Shaping an antibody against a TPR repeat protein

The binder covers a mostly helical surface of a TPR repeat-containing protein from Desulfatibacillum aliphaticivorans, where leucines, alanines and aromatic rings lie among asparagines and charged side chains. The binder is an antibody Fv with chains VH and VL. All structures and binding effects described here, however plausible, are computed predictions rather than measurements.

Target sequence: MLGKFDQAEPLYKRAMQITEKTYGRNNPNTANVLFNTGLLCYSRKEYKKAVELVAEATDIMEKTLGADHPETIRYKDNLKNLRKMMD

Starting binder: VH: QVQLVQSGAEVKKPGSSVKVSCKASGGTFRNYAISWVRQAPGQGLEWMGGILPKFRATNYAQKFQGRVTITADESTSTAYMELSSLRSEDTAVYYCARNRGGLEDLAGYFNASWGIWGQGTTVTVSS VL: QSALTQPASVSASPGQSITISCTGTSSDVVYFGFASWYQQHPGKAPKLLIFDVSKRPSGVSHRFSGSKSGNTASLTISGLQAEDEADYYCASPNYNFRGVFGTGTKVTVL

Structure prediction before any mutation:
């Protein structure tokens, strides 16, 4: 088996395929998969990809639950922190 | 040595809420996910959800979505689980458990591997 | 959500070996290469025996080993001892990064 690091990308692509088919693109469950995939990318030191995924997840949360929803605020805070860590 | 110490037993009425605490001592709190797992009398283990404190990243089992809220306070190294709209079937022992690996270990956050467990908190829901 | 399927019970005599299966659905669990196993004695919290399919934490006996084939993980207990009489659970993440436990197996030492 290749290292777990090298195996992660196929796993999250499958998770996204299932989630989008089940819930559609604009759904908090879809945002949750994107967000956790972003954290996975962060753990692999793929910081640009991590920011892209978390930003996309945040956008979905804003559009679905609204900017003032506690979960949307949490996503925004995490995106801000992640961007600061890229330095 | 990392330990997880939970709050004491609770007796609740149907329709109320319960909030159980889980205090971590030793180790680095913010980088390790804390999960909540319950076990009704005579039943198996049931994952409820978890949080990664560094990002306050939460993930909940579908069954509990909307009823469970998991939070973490880094300043006290304490995670909390609040379950609302309690029913008799919520009677169980509630455990907190820490993932074996942290965020820097790809497998540890995502692999459902809990190396450290709290002692359990009995919640009884009866009228 | 969905539970991983385990046999309800397994029994054997001291010194024998047993194997406990843990099977997910085609879209779930074990496919990710992650499976963990827990031992639980009555009234106690679960104890991690195996993580990442086959790895043992420090302090866990080499009598416990894990493997997988397809969407089925297996725990083998060799040299069965009286203290191994307990409930055993597998766990794995599902496709949306949520934990899933198996249905549990009661091991009886005859």
């Amino acid at each position: 088996m290749l290292g777990k690091f090298d195996q992660a990308e196929p796993l999250y692509k499958r998770a996204m395929q299932i989630t989008e088919k089940t819930y559609g693109r604009n759904n908090p469950n879809t945002a949750n998969v994107l967000f956790n995939t972003g954290l996975l990318c962060y753990s692999r030191k793929e910081y640009k990809k991590a920011v892209e995924l978390v930003a996309e997840a945040t956008d979905i949360m804003e559009k679905t639950l609204g900017a003032d929803h506690p979960e949307t605020i949490r996503y925004k805070d995490n995106l801000k922190n992640l961007r600061k860590m890229m330095d | 040595q990392v330990q997880l110490v939970q709050s004491g037993a609770e007796v609740k009425k149907p329709g109320s809420s319960v909030k159980v605490s889980c205090k971590a001592s030793g180790g680095t709190f913010r980088n390790y996910a804390i999960s909540w797992v319950r076990q009704a009398p005579g039943q198996g283990l049931e994952w409820m959800g978890g949080i990664l404190p560094k990002f306050r990243a939460t993930n909940y089992a579908q069954k509990f979505q909307g009823r469970v809220t998991i939070t973490a306070d880094e300043s006290t190294s304490t995670a909390y689980m609040e379950l609302s709209s309690l029913r008799s079937e919520d009677t169980a022992v509630y455990y907190c458990a820490r993932n074996r690996g942290g965020l820097e270990d790809l497998a540890g956050y995502f692999n459902a591997s809990w190396g450290i467990w709290g002692q359990g908190t009995t919640v009884t829901v009866s009228s | 959500q969905s539970a991983l399927t385990q046999p309800a019970s397994v029994s054997a005599s001291p010194g024998q070996s047993i194997t406990i299966s843990c099977t997910g659905t085609s879209s779930d669990v074990v496919y990710f290469g992650f499976a963990s196993w827990y031992q639980q004695h009555p009234g106690k919290a679960p104890k991690l025996l195996i993580f990442d399919v086959s790895k043992r934490p420090s302090g866990v006996s080499h009598r416990f080993s894990g493997s997988k084939s397809g969407n089925t993980a297996s725990l083998t207990i060799s040299g069965l001892q009286a203290e191994d009489e307990a409930d055993y659970y597998c766990a794995s993440p599902n496709y949306n990064f949520r934990g899933v436990f198996g249905t549990g197996t009661k091991v009886t030492v005859l």

Numbering runs sequentially along each chain and follows no antibody scheme. Binder residues are marked VH or VL, and all others belong to the target. Each design is compared with the parent sequence, meaning the best one so far, whose modelled contacts can vary as replacements accumulate.

VL Phe32, in CDR-L1, rests against target Leu11. Is VL Phe32 to Val predicted to be a help, a hindrance or neither for binding? Neither, really, and the parent sequence stays. Valine finds no steady partner, but the pose shifts and VL Phe34 takes up Leu11, which may compensate.

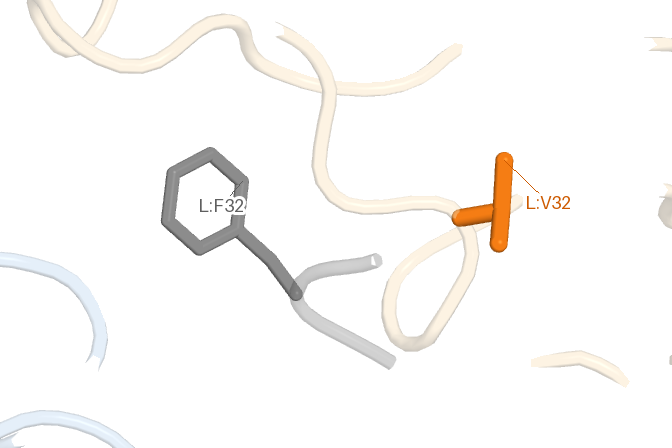
VL Phe32 to Val, with the old binder laid onto the new pose, shows the old side chain in gray and the new in orange, while target residues, blue elsewhere, are too distant to draw. Each close-up shows one of several predicted models, with close polar atoms joined by dashes; the discussion ignores those that don't recur across predictions.

VH Ala57 touches Phe35, and VL Tyr31 lies against Leu11 and Arg14. Is the binder predicted to be worse after VH Ala57 to Phe and VL Tyr31 to Phe? No, it is expected to bind better, and both carry forward. VH Phe57 adds Asn36 and Tyr75 to the old contact, while VL Phe31 adds Ala15. Fuller nonpolar packing probably helps, though neither replacement can be credited alone.

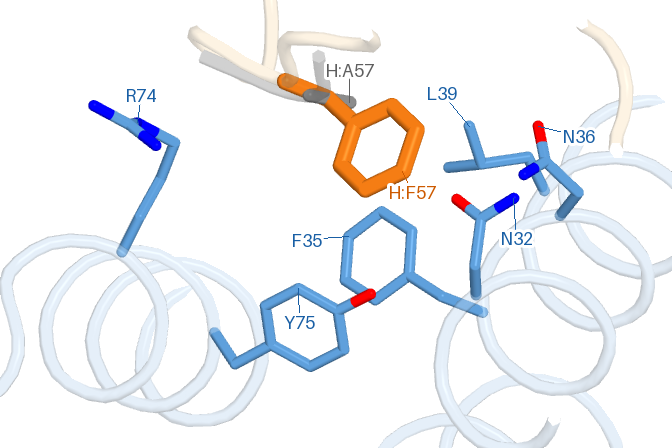
VH Ala57 to Phe is shown with target residues including Phe35, Asn36 and Tyr75.

VL Asn96, in CDR-L3, makes a backbone hydrogen bond with Asn32. Does VL Asn96 to Gln raise predicted binding? It doesn't; binding is about flat, and the parent sequence stands. The longer glutamine keeps that bond and reaches Tyr23 and Val33, but these extra contacts bring no evident gain.

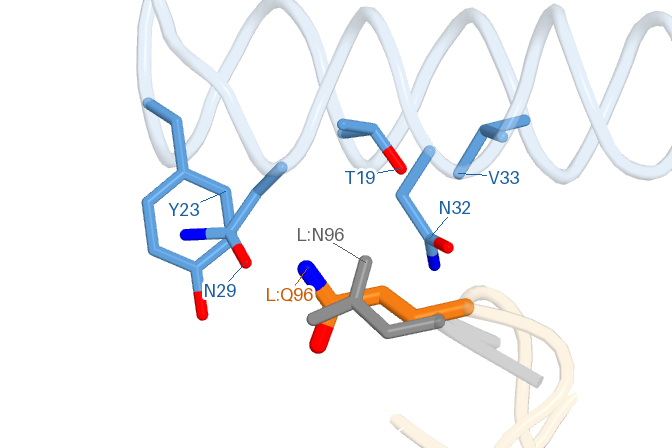
VL Asn96 to Gln is shown with target Thr19, Tyr23, Asn29, Asn32 and Val33.

VH Ala107 grazes Lys4, VL Tyr95 covers Ala15 and Ile18, and VL Asn96 bonds with Asn32. Can VH Ala107 to Arg, VL Tyr95 to Ala and VL Asn96 to Gln be regarded as beneficial for modelled binding? Yes, they are beneficial, and all three join the parent sequence. The arginine has no steady contact here, and VL Ala95 still touches Ala15. VL Gln96 keeps its backbone bond, lies against Tyr23 and Asn29, and hydrogen-bonds to Thr19. Since glutamine alone changes little, removing the neighboring ring may let it settle better, though the arginine could also contribute.

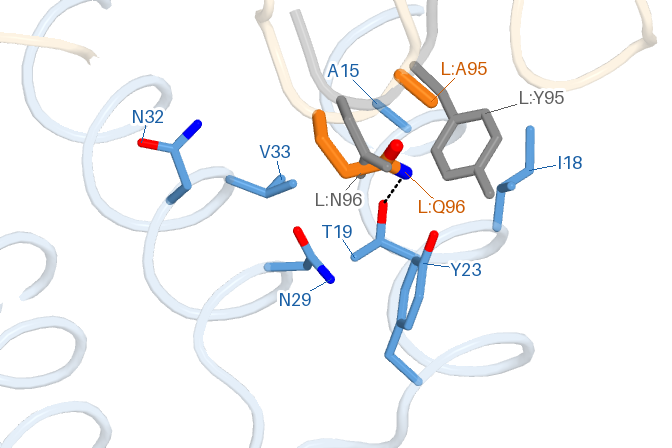
VL Asn96 to Gln and VL Tyr95 to Ala are shown with target residues including Ala15, Thr19, Tyr23 and Asn29.

VH Ala33, in CDR-H1, has no lasting contact with the target. Does VH Ala33 to His sacrifice predicted binding strength? No, strength improves, and the replacement is kept. Histidine makes no lasting contact either, so the contacts do not explain the gain.

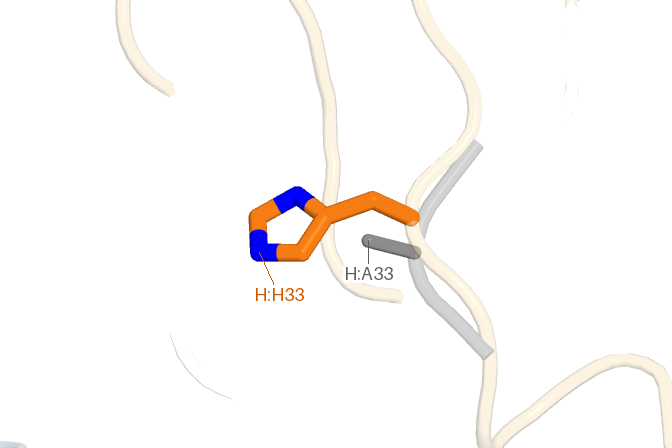
VH Ala33 to His is shown with no target residue near enough to draw.

In this parent sequence, VH Phe55 leans on Tyr42, VH Arg56 has no stable partner, and VH Phe110 brushes Tyr12. In which direction do VH Phe55 to His, VH Arg56 to Gln and VH Phe110 to His shift predicted affinity? Downward; it likely drops sharply, and the design is discarded. VH His55 still meets Tyr42, while the other two hold no steady contact. Trading two phenyl rings for smaller, more polar ones may weaken packing at the interface or within the antibody.

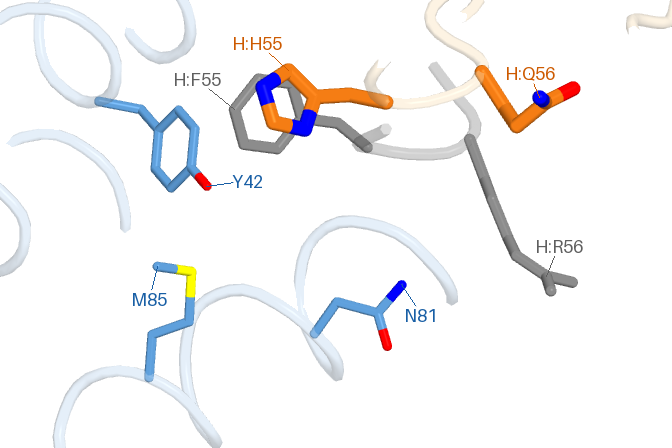
VH Phe55 to His and VH Arg56 to Gln are shown with target Tyr42, Asn81 and Met85.

VH Phe55 again starts on Tyr42, VL Phe34 has no regular target partner, and VL Ala95 touches Ala15. Are VH Phe55 to Trp, VL Phe34 to Asn and VL Ala95 to Ile a help, a hindrance or neither for computed binding? A large hindrance, so none is kept. Tryptophan spreads over Leu39, Tyr42, Asn78 and Leu82, and isoleucine reaches Ala15 and Ile18, but VL Phe31 loses Leu11 and Ala15. The added bulk or the missing VL ring may unsettle CDR-L1.

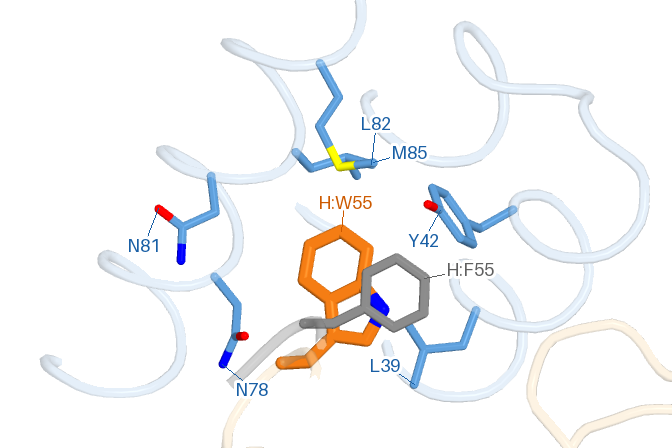
VH Phe55 to Trp is shown with target residues including Leu39, Tyr42, Asn78 and Leu82.

VH Phe110 skims Tyr12, VL Val30 sits against Leu11, Arg14 and Ala15, and VL Ala95 also meets Ala15. Is modelled binding worse after VH Phe110 to Glu, VL Val30 to Arg and VL Ala95 to Met? Yes, far worse, and the parent sequence stays. Methionine covers Ala15 and Ile18, glutamate only grazes Asn36, and VL Arg30 brings its positive charge close to target Arg14. Repulsion is a plausible cause, as is the cost of putting an acid where a phenyl ring sat.

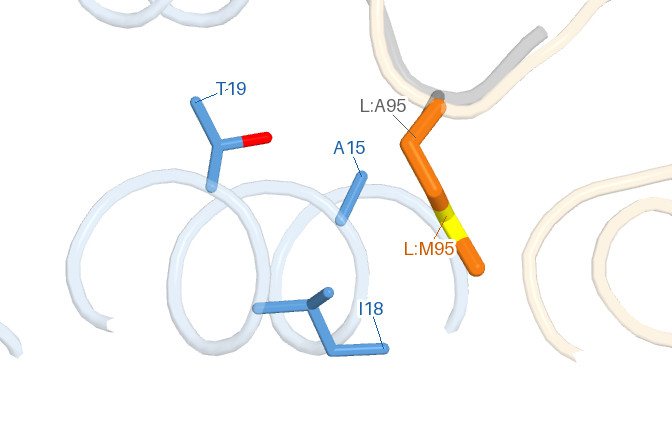
VL Ala95 to Met is shown with target Ala15, Ile18 and Thr19.

VH Tyr109, in CDR-H3, rests on Ser43, while VL Phe34 lacks a steady contact. Do VH Tyr109 to Phe and VL Phe34 to Tyr raise predicted binding? They do, and both carry forward. VH Phe109 lies against Asn36 and Leu39, and VL Tyr34 just reaches Tyr12. Without its hydroxyl, the VH ring may fit better beside the nonpolar leucine, although the two effects cannot be separated.

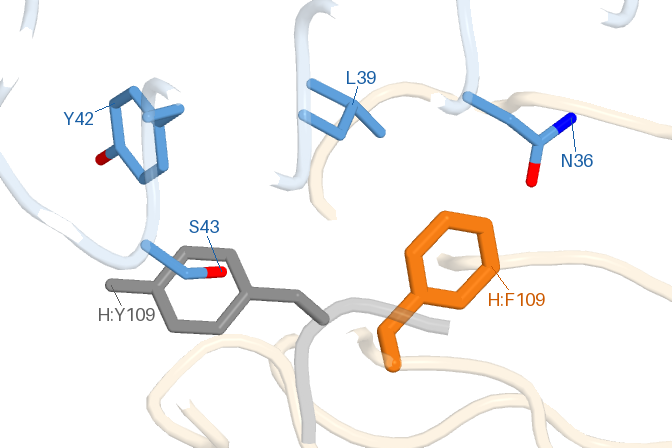
VH Tyr109 to Phe is shown with target Asn36, Leu39, Tyr42 and Ser43.

VH Leu106 contacts Met1, Ser43 and Arg44, with a backbone hydrogen bond to Arg44. Nearby, VH Glu104 brushes Ser43, and VH Gly108 brushes Tyr12 and Leu40. Can VH Glu104 to Val, VH Leu106 to Phe and VH Gly108 to Arg be expected to benefit binding? No, they are highly detrimental in the prediction and are dropped. The phenylalanine trades all of the leucine's contacts for Leu40, and neither valine nor arginine engages the target steadily. CDR-H3 may change shape on losing its flexible glycine and gaining bulk.

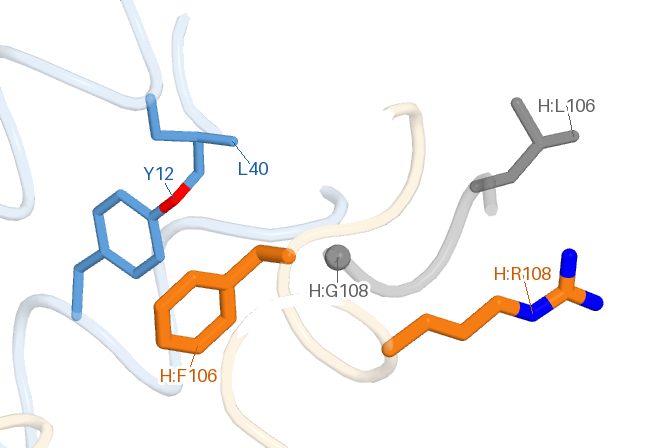
VH Leu106 to Phe and VH Gly108 to Arg are shown with target Tyr12 and Leu40, the old binder laid onto the new pose.

VH Leu106 holds Met1, Ser43 and Arg44, VH Phe109 meets Asn36 and Leu39, and VL Phe97 meets Tyr12, Val33 and Asn36. Do VH Leu106 to Met, VH Phe109 to Ile and VL Phe97 to Trp sacrifice computed binding strength? Yes, a great deal, so the parent sequence stands. Methionine retains only packing against Arg44, and isoleucine only Leu39. Tryptophan gains Leu11 and Ala15 but gives up Val33. Thinner CDR-H3 packing may be responsible, along with a lost salt bridge between VH Arg56 and Asp77.

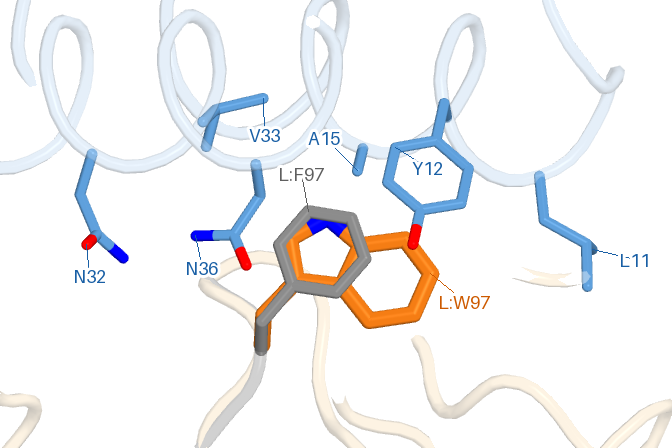
VL Phe97 to Trp is shown with target residues including Leu11, Tyr12, Ala15 and Asn36.

VH Phe57 lies against Phe35 and Tyr75, and VH Phe109 against Asn36 and Leu39. Which way do VH Phe57 to Tyr and VH Phe109 to Leu move predicted affinity? Steeply downward, and neither is kept. Tyrosine hydrogen-bonds to Asn32 and Asn36 but leaves Tyr75, while leucine keeps only Leu39. A polar group must shed water to bond at an interface, so the new bonds may not repay the lost aromatic packing.

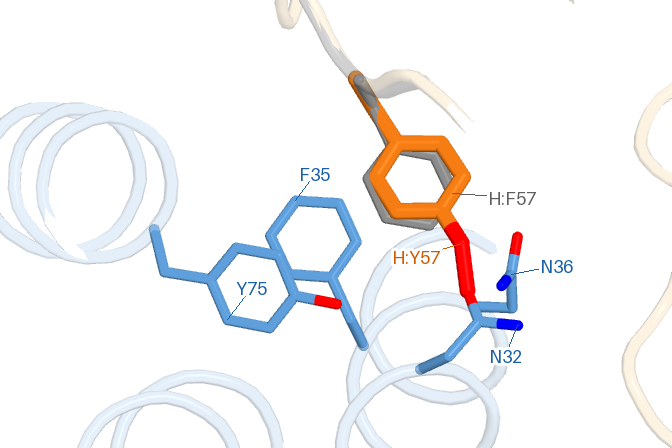
VH Phe57 to Tyr is shown with target Asn32, Phe35, Asn36 and Tyr75.

VL Gly33, in CDR-L1, makes no consistent target contact. Is VL Gly33 to Asp a help, a hindrance or neither for predicted binding? A severe hindrance, and the parent sequence stays. Aspartate finds no target partner either, yet VH Lys54 loses its hydrogen bond to Tyr42 and VH Leu106 its packing against Arg44. The effect seems indirect, perhaps because the loop needs glycine's flexibility or cannot house a charge.

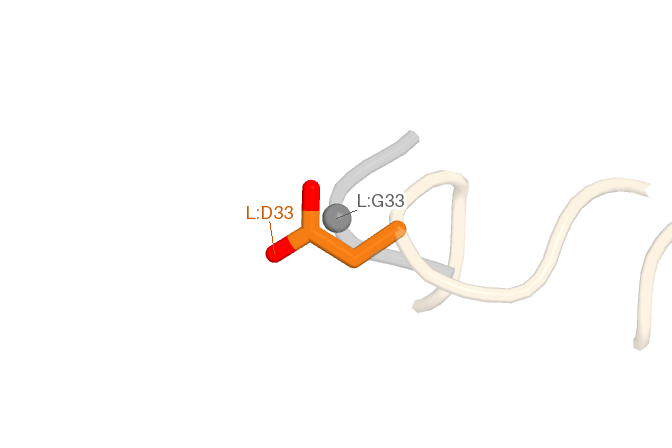
VL Gly33 to Asp is shown with no target residue close enough to appear.

VH Phe57 contacts Phe35 and Tyr75, VL Val30 now has no steady partner, and VL Ala95 touches Ala15 and Ile18 while making a backbone hydrogen bond with Thr19. Is predicted binding worse after VH Phe57 to Ala, VL Val30 to Glu and VL Ala95 to Tyr? Yes, much worse, and the design is set aside. VH Ala57 keeps only Phe35, and glutamate stays unengaged. Tyrosine covers Ala15, Ile18, Thr19 and Val33, but the pose shifts and VL Gln96 loses its Thr19 bond and Tyr23 contact. The tyrosine may crowd its neighbor while the alanine leaves a gap.

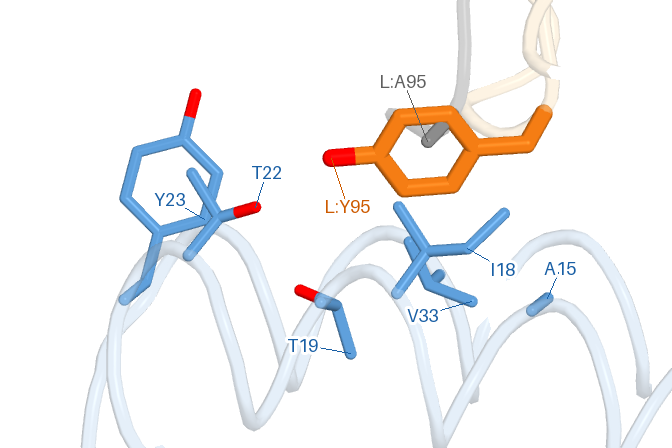
VL Ala95 to Tyr is shown with target residues including Ala15, Ile18, Thr19 and Val33.

VH Phe55 nestles among Leu39, Tyr42, Asn78 and Leu82, with a backbone hydrogen bond to Asn78. VH Leu103 touches Tyr42, and VL Phe31 covers Leu11 and Ala15. Do VH Phe55 to Trp, VH Leu103 to Phe and VL Phe31 to Ile raise modelled binding? They don't; they lower it greatly and are not kept. Tryptophan hydrogen-bonds to Tyr42 and reaches Met85 but leaves the other three partners. VH Phe103 adds Ser43, while VL Ile31 loses touch with the target. Losing packing at two separate patches probably outweighs the additions.

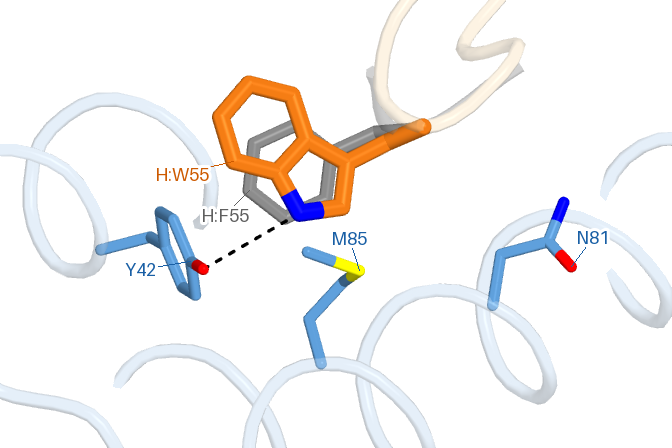
VH Phe55 to Trp is shown with target Tyr42, Asn81 and Met85, the old binder laid onto the new pose.

VH Phe57 sits on Phe35 and Tyr75, and VL Tyr34 lightly meets Tyr12. Can VH Phe57 to Pro and VL Tyr34 to Trp be regarded as beneficial for predicted binding? No, they are strongly detrimental, and the parent sequence stays. Proline touches Phe35 and Leu39, and tryptophan reaches Leu2 and Leu11. However, VH Lys54 and VH Leu103 lose Tyr42, and VH Arg56 loses Asp77. Proline's constrained backbone may distort CDR-H2, though the tryptophan could share the blame.

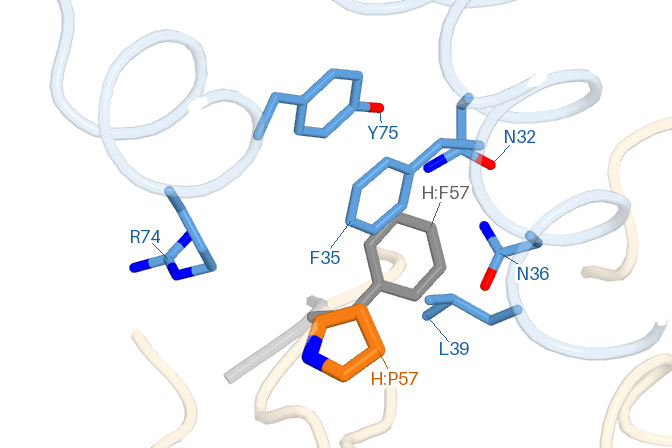
VH Phe57 to Pro is shown with target residues including Phe35, Leu39 and Tyr75.

The best design overall carries VH Ala33 to His, VH Ala57 to Phe, VH Ala107 to Arg and VH Tyr109 to Phe, together with VL Tyr31 to Phe, VL Phe34 to Tyr, VL Tyr95 to Ala and VL Asn96 to Gln. It is predicted to bind far better than the start, and its interface is modelled with confidence.

Final binder: VH: QVQLVQSGAEVKKPGSSVKVSCKASGGTFRNYHISWVRQAPGQGLEWMGGILPKFRFTNYAQKFQGRVTITADESTSTAYMELSSLRSEDTAVYYCARNRGGLEDLRGFFNASWGIWGQGTTVTVSS VL: QSALTQPASVSASPGQSITISCTGTSSDVVFFGYASWYQQHPGKAPKLLIFDVSKRPSGVSHRFSGSKSGNTASLTISGLQAEDEADYYCASPNAQFRGVFGTGTKVTVL

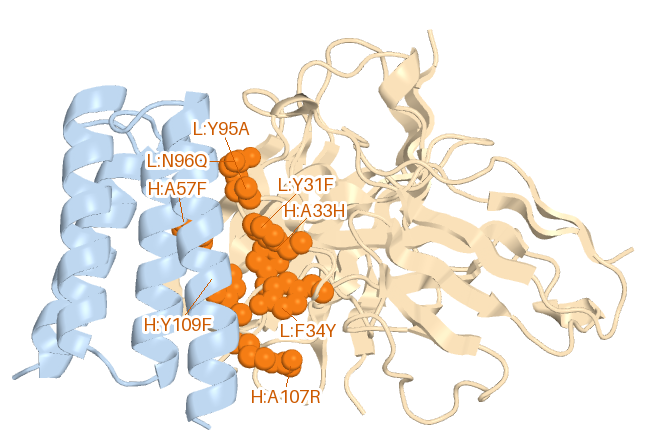
The whole final complex shows the target in pale blue, the binder in pale orange, and side chains that differ from the start as orange spheres.

Against this target, the predictions favor phenylalanines spread over the helical face: VH Phe55 among Leu39, Tyr42 and Leu82, VH Phe57 on Phe35 and Tyr75, VH Phe109 on Asn36 and Leu39, VL Phe31 on Leu11 and Ala15, and VL Phe97 on Tyr12 and Val33. VH Leu103 and VH Leu106 add aliphatic packing from Tyr42 to Arg44.

Polar links accompany this packing, from VH Lys54 to target Tyr42, VH Arg56 to target Asp77, VH Thr58 to target Glu71 and VL Arg98 to target Asn29. Near Thr19, the predictions favor a small VL Ala95 beside a hydrogen-bonding VL Gln96. They also favor VH His33 and VL Gly33, although neither steadily touches the target.

The clearest thing to avoid is aspartate at VL position 33. The other warnings come from combined replacements and are less certain: exchanging the interface phenylalanines, even for larger rings, enlarging VL Ala95, reworking CDR-H3 around VH Leu106, and placing a positive charge beside target Arg14. The predictions tend to favor keeping this fit across both chains over adding contacts at any one side chain.